# A nanobody against a molybdopterin synthase sulfur carrier subunit

The target is the sulfur carrier subunit of molybdopterin synthase from Chloroflexota, a small protein of the kind that delivers sulfur during molybdenum cofactor synthesis. Its site combines a helical surface with the neighboring loops, and the binder is a nanobody of 126 residues.

Target sequence: MQIRAYATLRDIMGRSTIEMAVGAGTTAGQVLARLSAGHPGLREKLWDADGQLTGFVTVLLNGRALEYLNGLDTLVADDDTMSLFPPVGGG

Starting nanobody: QVQLVESGGGPVEAGGSLRLSCAASGRTSYIKSMAWFRQAPGKEREFLSVLRWRDGRTSIADSVKGRFTMSRDPAKITVYLQMNGLKPEDTAVYYCAAGPVPFRNGRIVPEDFFDWGQGTQVTVSS

Backbone model:
């Protein structure tokens, strides 16, 4: 699958696009955990102390926010696109 | 953040048994899964077992099924690996890992986990 990082998240991830091979049964939560393992600055922006999404980063799967799908349990496929957007700026 | 401490490793004769423990401390509220991996010299980390913290369900890798069993202490953030019928090829450093998502039916890889112990050596002599 393709993961696209926007705005300041490109600096944290070191690139605008990452390709990740996923297998059957892979969830959006697993994709986000794998991204966080490769990019430590991303972990703190994505995950709160309880292992839930902070909401600071908007996560879209094929243009739809995860909260309108099954959240972290949403199944993904190799032809999916995930997009990560930073919080709308205040400042 | 989270500290994972493995214990229970050491030398053991072939055919013997060991029970590994891993205790988590610190900011453990994110943990939804815990796993055991091992790494022999010159090899990649091999997945052995994963436990879903919510209900204690486990999945065991085929290579050790029937010999290894994973369990937990529900009163602590602690998991165990019971290893029976040990063979020289089980010689490795055994690692505990903790992650923010429960295990699924899909492939489990080291990148699924946020925090790792330093490992405990298991050495099986013939």

The nanobody's CDR3 lies against the target's helical residues Gln30, Ala33, Arg34 and Arg43 and the loop residue Trp47, while CDR1 reaches the target loop carrying Ala49 and Asp50. Numbering is sequential along each chain and follows no antibody scheme.

All structures and binding effects described here are computed, not measured. Each step mutates the binder and is compared with the parent sequence, meaning the best design up to that point.

## The Asp50 loop and the surface around Trp47

Step 1 combines S29E and V101I, which together are predicted to destabilize the complex. The binder's Ser29 hydrogen-bonds to target Asp50 and the backbone of Ala49, whereas glutamate only grazes them. Binder Ile101 keeps valine's packing against target Gly29, Gln30 and Trp47. An acid beside Asp50 is the likelier culprit, though the pair cannot be separated.

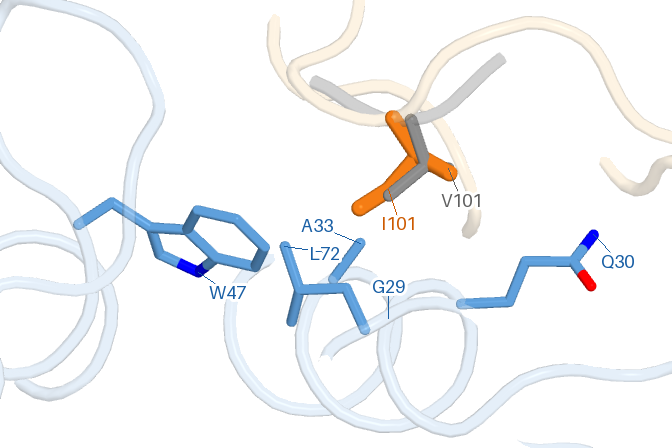
V101I near target Gly29, Gln30 and Trp47, with the old side chain in gray, the new one in orange and target residues in blue. These views use one predicted model apiece and draw its polar contacts as dashes; a bond that most other predictions lack is treated as absent in the text.

In step 2, F114Y renders the binder far less potent in the prediction. Its Phe114 rests against target Ala33, Ser36, Arg43 and Trp47, and with tyrosine there is no reliable model of the complex. The added hydroxyl may be hard to accommodate on this partly nonpolar surface.

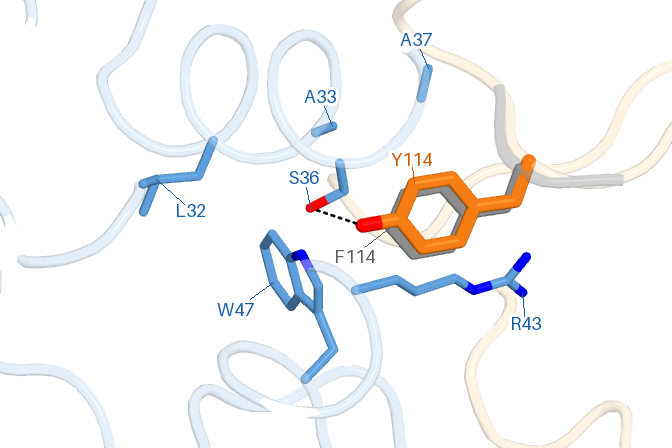
F114Y with target Ala33, Ser36, Arg43 and Trp47.

## CDR3 along the helix

The D112N variant of step 3, set against the parent sequence, is a weaker predicted binder. Binder Asp112 forms a salt bridge with target Arg34. Asparagine still touches that arginine and hydrogen-bonds to the backbone of target Gln30, but the charge pair is gone, as is the bond from the binder's Arg107 backbone to Arg34. Similar shape apparently cannot replace the charge.

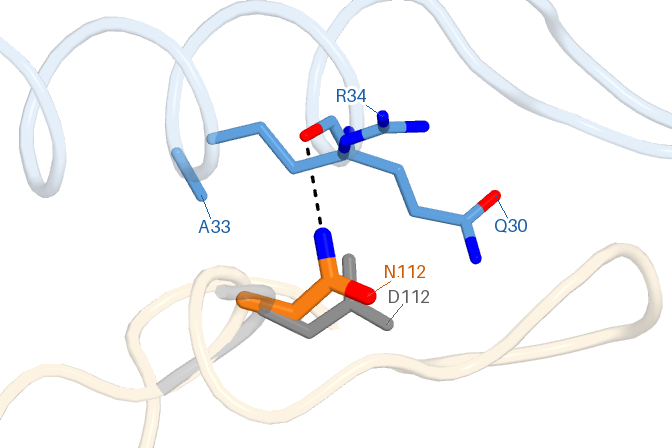
D112N with target Gln30, Ala33 and Arg34.

Step 4, G106S, stabilizes the modelled complex and becomes the new parent sequence. The binder's glycine only brushes target Ala24, while serine packs against Gly25 and hydrogen-bonds to Gln30. Binder Asp112 also gains packing on target Arg34. A small polar side chain seems to help secure the loop in this arrangement.

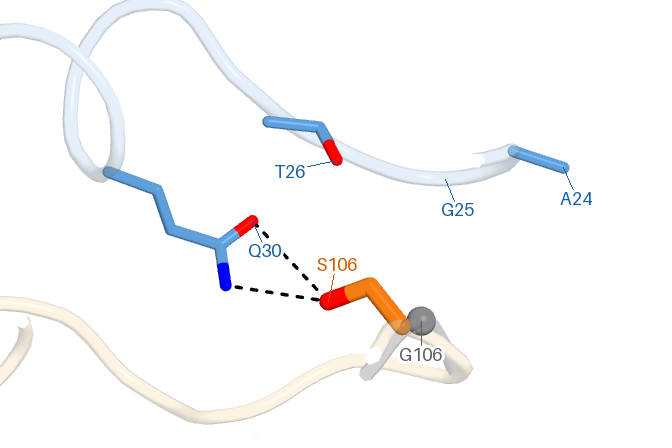
G106S with target Ala24, Gly25, Thr26 and Gln30.

V109P, in step 5, makes the binder much less potent by prediction. Binder Val109 lies against target Arg34, and the proline variant cannot be placed with confidence. Proline removes a backbone NH and restricts the chain, so it may distort CDR3.

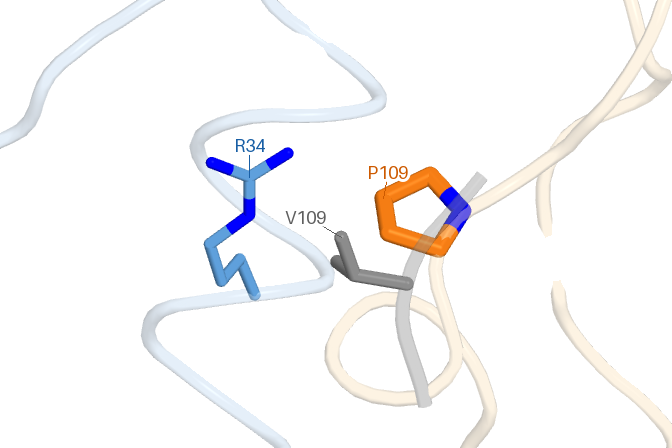
V109P beside target Arg34.

Step 6 tests F114G, a far weaker predicted binder than the parent sequence. No dependable complex emerges. Glycine removes the whole side chain that covered target Ala33, Ser36, Arg43 and Trp47, which suggests that this surface needs filling.

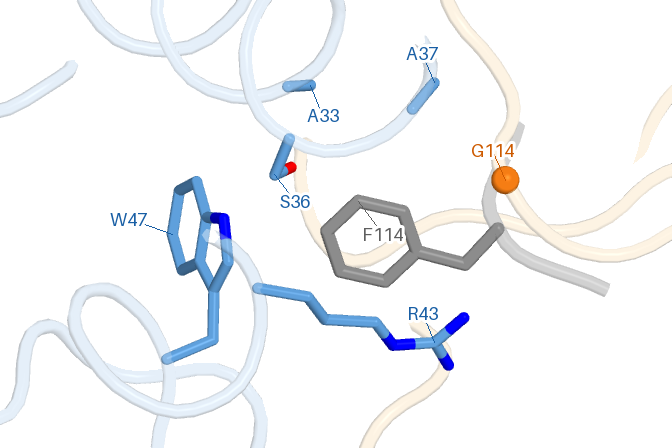
F114G with target Ala33, Ser36, Arg43 and Trp47.

Step 7 pairs V109Q with D112Q, and the computed complex is less stable. Binder Gln109 still packs on target Arg34, but Gln112 trades the salt bridge for a hydrogen bond to target Gln30. The binder also loses the Arg107 backbone bond to Arg34 and Glu111's packing on target Ala37. The resemblance to D112N points to the missing charge, although V109Q may contribute.

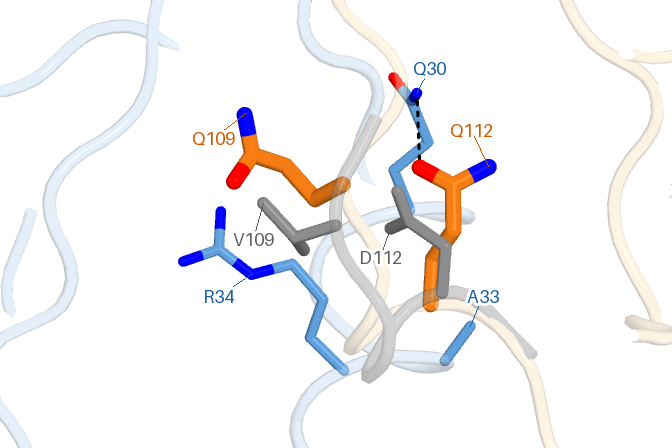
V109Q and D112Q with target Gln30, Ala33 and Arg34.

## CDR1 and the patch under position 114

K32R, in step 8, leaves predicted potency about where it was, and the parent sequence stays. Binder Lys32 hydrogen-bonds to the backbone of target Asp50. Arginine keeps that bond and adds packing and a backbone hydrogen bond at target Gly51, with no evident gain. Either long basic side chain seems to serve.

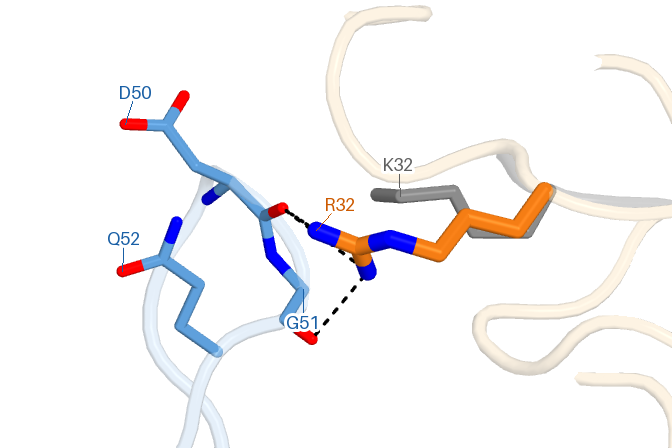
K32R with target Asp50, Gly51 and Gln52.

Step 9 combines S29I and F114Y, giving a much weaker predicted binder with no credible placement on the target. Isoleucine cannot make serine's side-chain hydrogen bonds, but F114Y alone was already this damaging, so little can be learned about S29I.

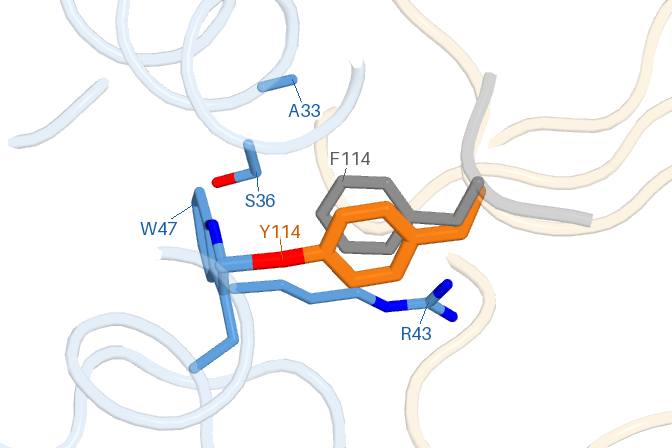
F114Y, one of this step's two mutations, with target Ala33, Ser36, Arg43 and Trp47.

In step 10, Y30T strongly destabilizes the modelled complex. The backbone of binder Tyr30 hydrogen-bonds to that of target Ala49. Threonine loses this bond and packs on target Asp50, while binder Pro100 loses contact with target Ala33. The aromatic ring may help position both loops, since the contact changes alone look modest for so large a drop.

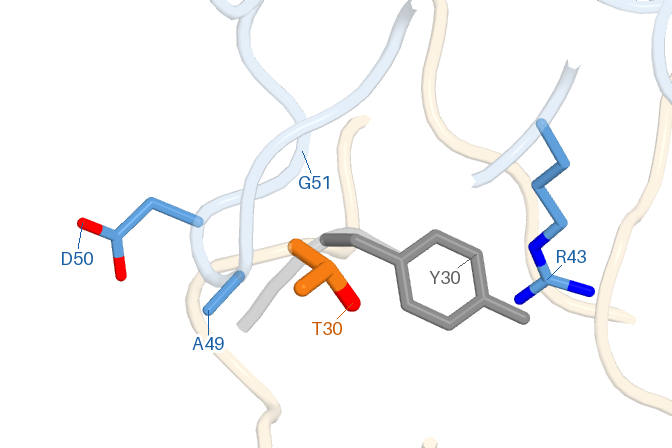
Y30T with target Ala49, Asp50 and Gly51.

F114L, in step 11, renders the binder neither more nor less potent in the prediction and is not kept. Leucine packs on target Ala33 and Arg43, and its backbone hydrogen-bonds to Arg43, though the contacts with Ser36 and Trp47 lapse. An aromatic ring therefore appears optional if hydrophobic bulk remains.

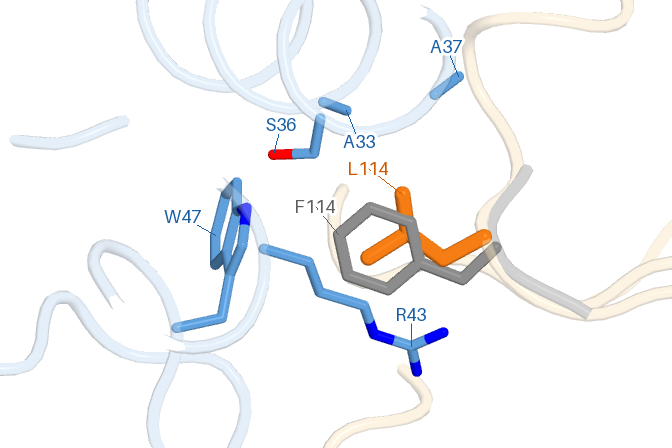
F114L with target Ala33, Ser36, Arg43 and Trp47.

The S29M variant of step 12 is predicted to bind more weakly than the parent sequence. Methionine merely leans on target Asp50, giving up serine's hydrogen bonds to Asp50 and Ala49, and binder Asp112 loses some packing on target Arg34. With the mutation isolated this time, a small hydrogen-bond donor looks better suited to this loop.

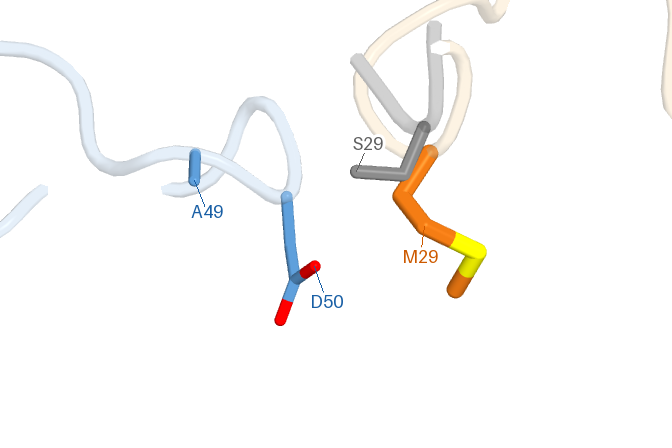
S29M with target Ala49 and Asp50.

Step 13 tries F114Y alone on the parent sequence that carries Ser106, and the predicted complex is again greatly destabilized. Once more no trustworthy pose is found, so that serine does not rescue tyrosine.

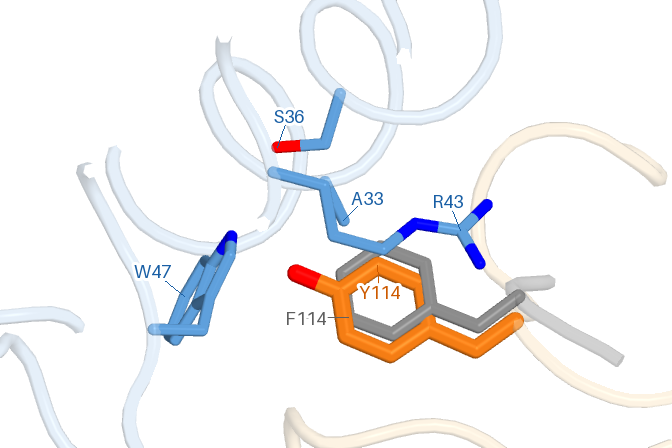
F114Y with target Ala33, Ser36, Arg43 and Trp47.

F114W, in step 14, leaves computed potency essentially unchanged and is not carried forward. Tryptophan retains all of phenylalanine's partners, hydrogen-bonds to the backbone of target Ala33 and reaches Ala37, which binder Glu111 stops touching. Since this larger ring fits, tyrosine's problem is probably the position of its hydroxyl and not simply size.

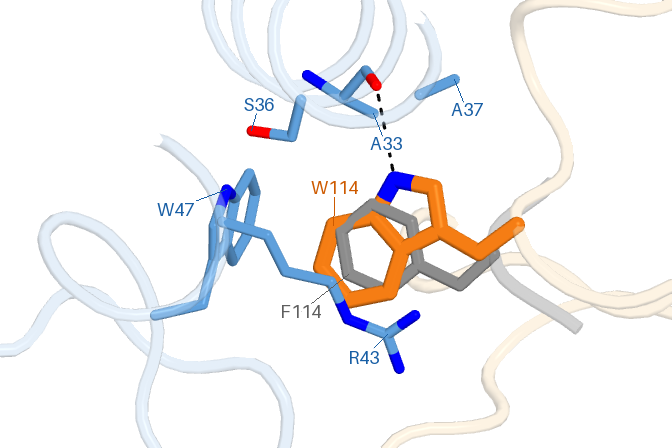
F114W with target Ala33, Ser36, Ala37, Arg43 and Trp47.

## The helix edge and the rim of Trp47

Step 15 gives E111Q, an equivalent predicted binder, so the parent sequence stands. Binder Glu111 packs on target Arg34 and Ala37 without forming a salt bridge, and glutamine keeps the Arg34 contact. Unlike its neighbor Asp112, this residue seems not to need its charge.

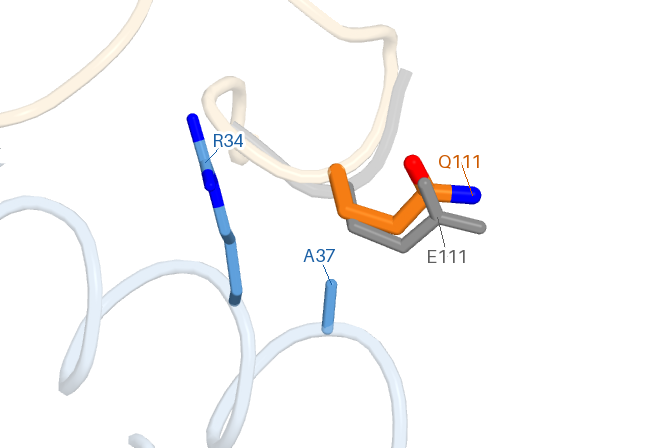
E111Q with target Arg34 and Ala37.

Step 16 combines Y30W and P100D, which severely destabilize the modelled complex and leave its arrangement uncertain. In the parent sequence, binder Tyr30 bonds to the backbone of target Ala49, and Pro100 packs on target Ala33 and Trp47. A charge against those nonpolar residues could be costly, as could a larger ring in CDR1, but neither mutation is isolated.

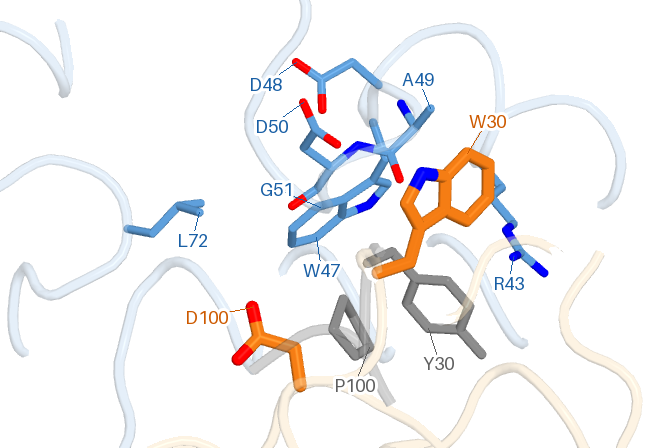
Y30W and P100D, laid onto the earlier design's pose, with target Trp47, Ala49, Asp50 and Gly51.

## CDR3 near Gly25, Thr27 and Arg43

In step 17, S106V lowers the binder's predicted potency. Valine keeps serine's packing on target Gly25 but cannot hydrogen-bond to Gln30. It may bring branched bulk to the loop without a polar contact to compensate.

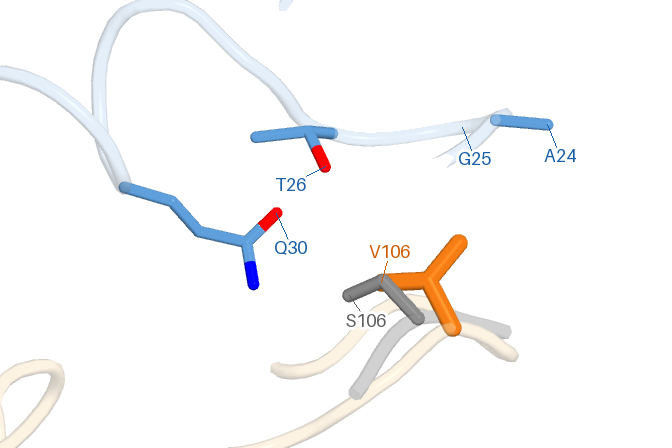
S106V with target Ala24, Gly25, Thr26 and Gln30.

Step 18 joins R104L and D115I, and the variant is a stronger predicted binder that becomes the parent sequence. Binder Arg104 had packed on target Thr27 and paired with Asp73, while binder Asp115 had paired with target Arg43. Both salt bridges disappear, and neither new side chain holds a consistent target contact.

CDR1 changes as well. Binder Arg27 now packs on target Ala49, hydrogen-bonds to its backbone and forms a salt bridge with Asp50. The binder's Ser29 and Tyr30 give up their bonds to Ala49, and Pro100 leaves target Ala33. The gain may come from this resettling, and neither mutation can be credited alone. It also suggests that the lost Ala49 bond was not the whole problem with Y30T.

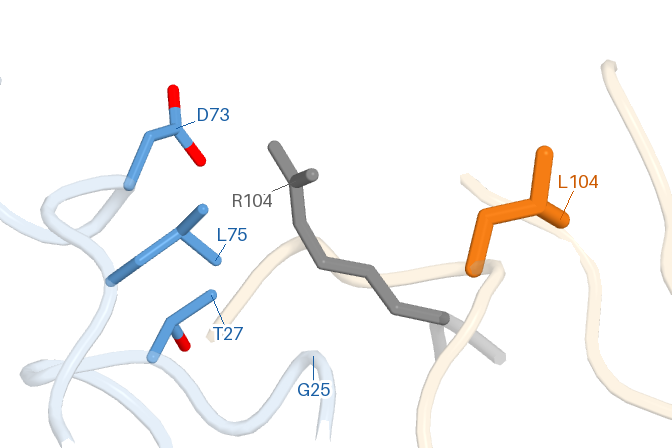
R104L, one of this step's two mutations, with target Gly25, Thr27, Asp73 and Leu75.

Step 19, S106G, stabilizes the computed complex and is kept. Glycine gives up the hydrogen bond to target Gln30 and only skims Ala24 and Gly25. However, binder Pro102 now packs on target Leu72, and binder Phe103 moves from Gln30 to Thr27, adding a hydrogen bond through its backbone. Binder Tyr30 loses its packing on target Asp50. This reverses step 4, yet both steps improve the prediction. With Leu104 and Ile115 present, glycine's flexibility may let CDR3 settle in a way that outweighs serine's bond.

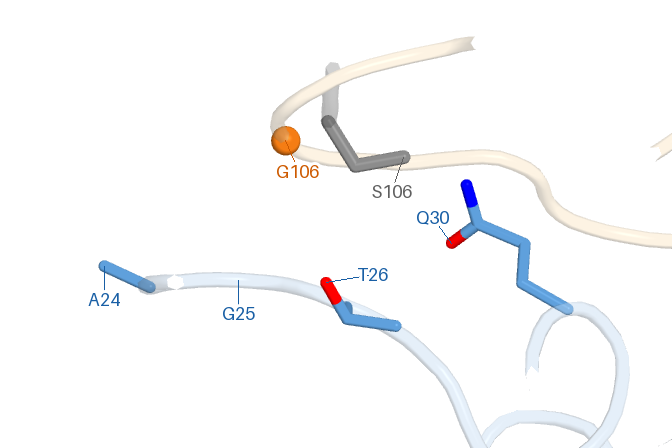
S106G with target Ala24, Gly25, Thr26 and Gln30.

## The complex as a whole

The best design overall is the product of step 19: QVQLVESGGGPVEAGGSLRLSCAASGRTSYIKSMAWFRQAPGKEREFLSVLRWRDGRTSIADSVKGRFTMSRDPAKITVYLQMNGLKPEDTAVYYCAAGPVPFLNGRIVPEDFFIWGQGTQVTVSS

It differs from the start only by R104L and D115I, yet is predicted to bind far better, with a confidently modelled interface. In this model binder Leu104 does pack on target Gln30, and Arg54 of CDR2 forms a salt bridge with target Asp73.

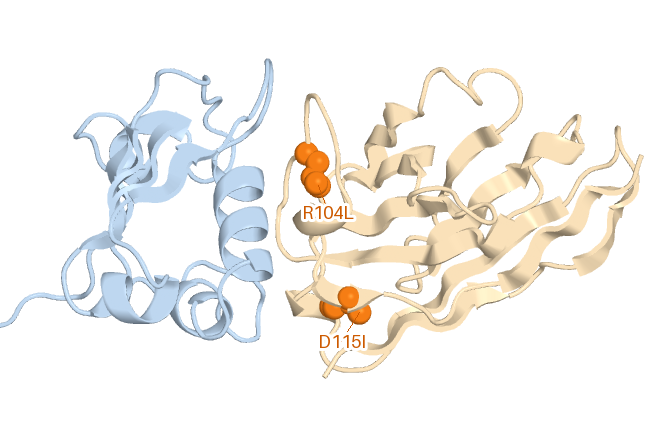
The whole final complex, with the target in pale blue, the binder in pale orange and side chains that differ from the start as orange spheres.

## What this target wants from a binder

The predictions favor a substantial hydrophobic side chain at binder position 114, against target Ala33 and Arg43. Phenylalanine, leucine and tryptophan perform alike, while glycine and tyrosine are best avoided. Binder Pro100 and Val101 cover target Trp47 nearby, though neither was mutated alone.

At target Arg34, they favor the negative charge of binder Asp112 over a neutral amide, with valine and not proline at 109. Position 111 accepts glutamate or glutamine.

At the target's Ala49 to Gly51 loop, the modelled interface favors basic side chains and hydrogen-bond donors: binder Arg27, Ser29, and lysine or arginine at 32. Binder Tyr30 is worth preserving, as threonine there is very costly, and no replacement tried for Ser29 helped.

Not every salt bridge needs keeping, since the predictions prefer the Leu104 and Ile115 pair to the original charged residues. Position 106 should stay small, with serine favored over both glycine and valine before that pair is introduced, and glycine over serine afterward. Such loop positions deserve retesting whenever their surroundings change.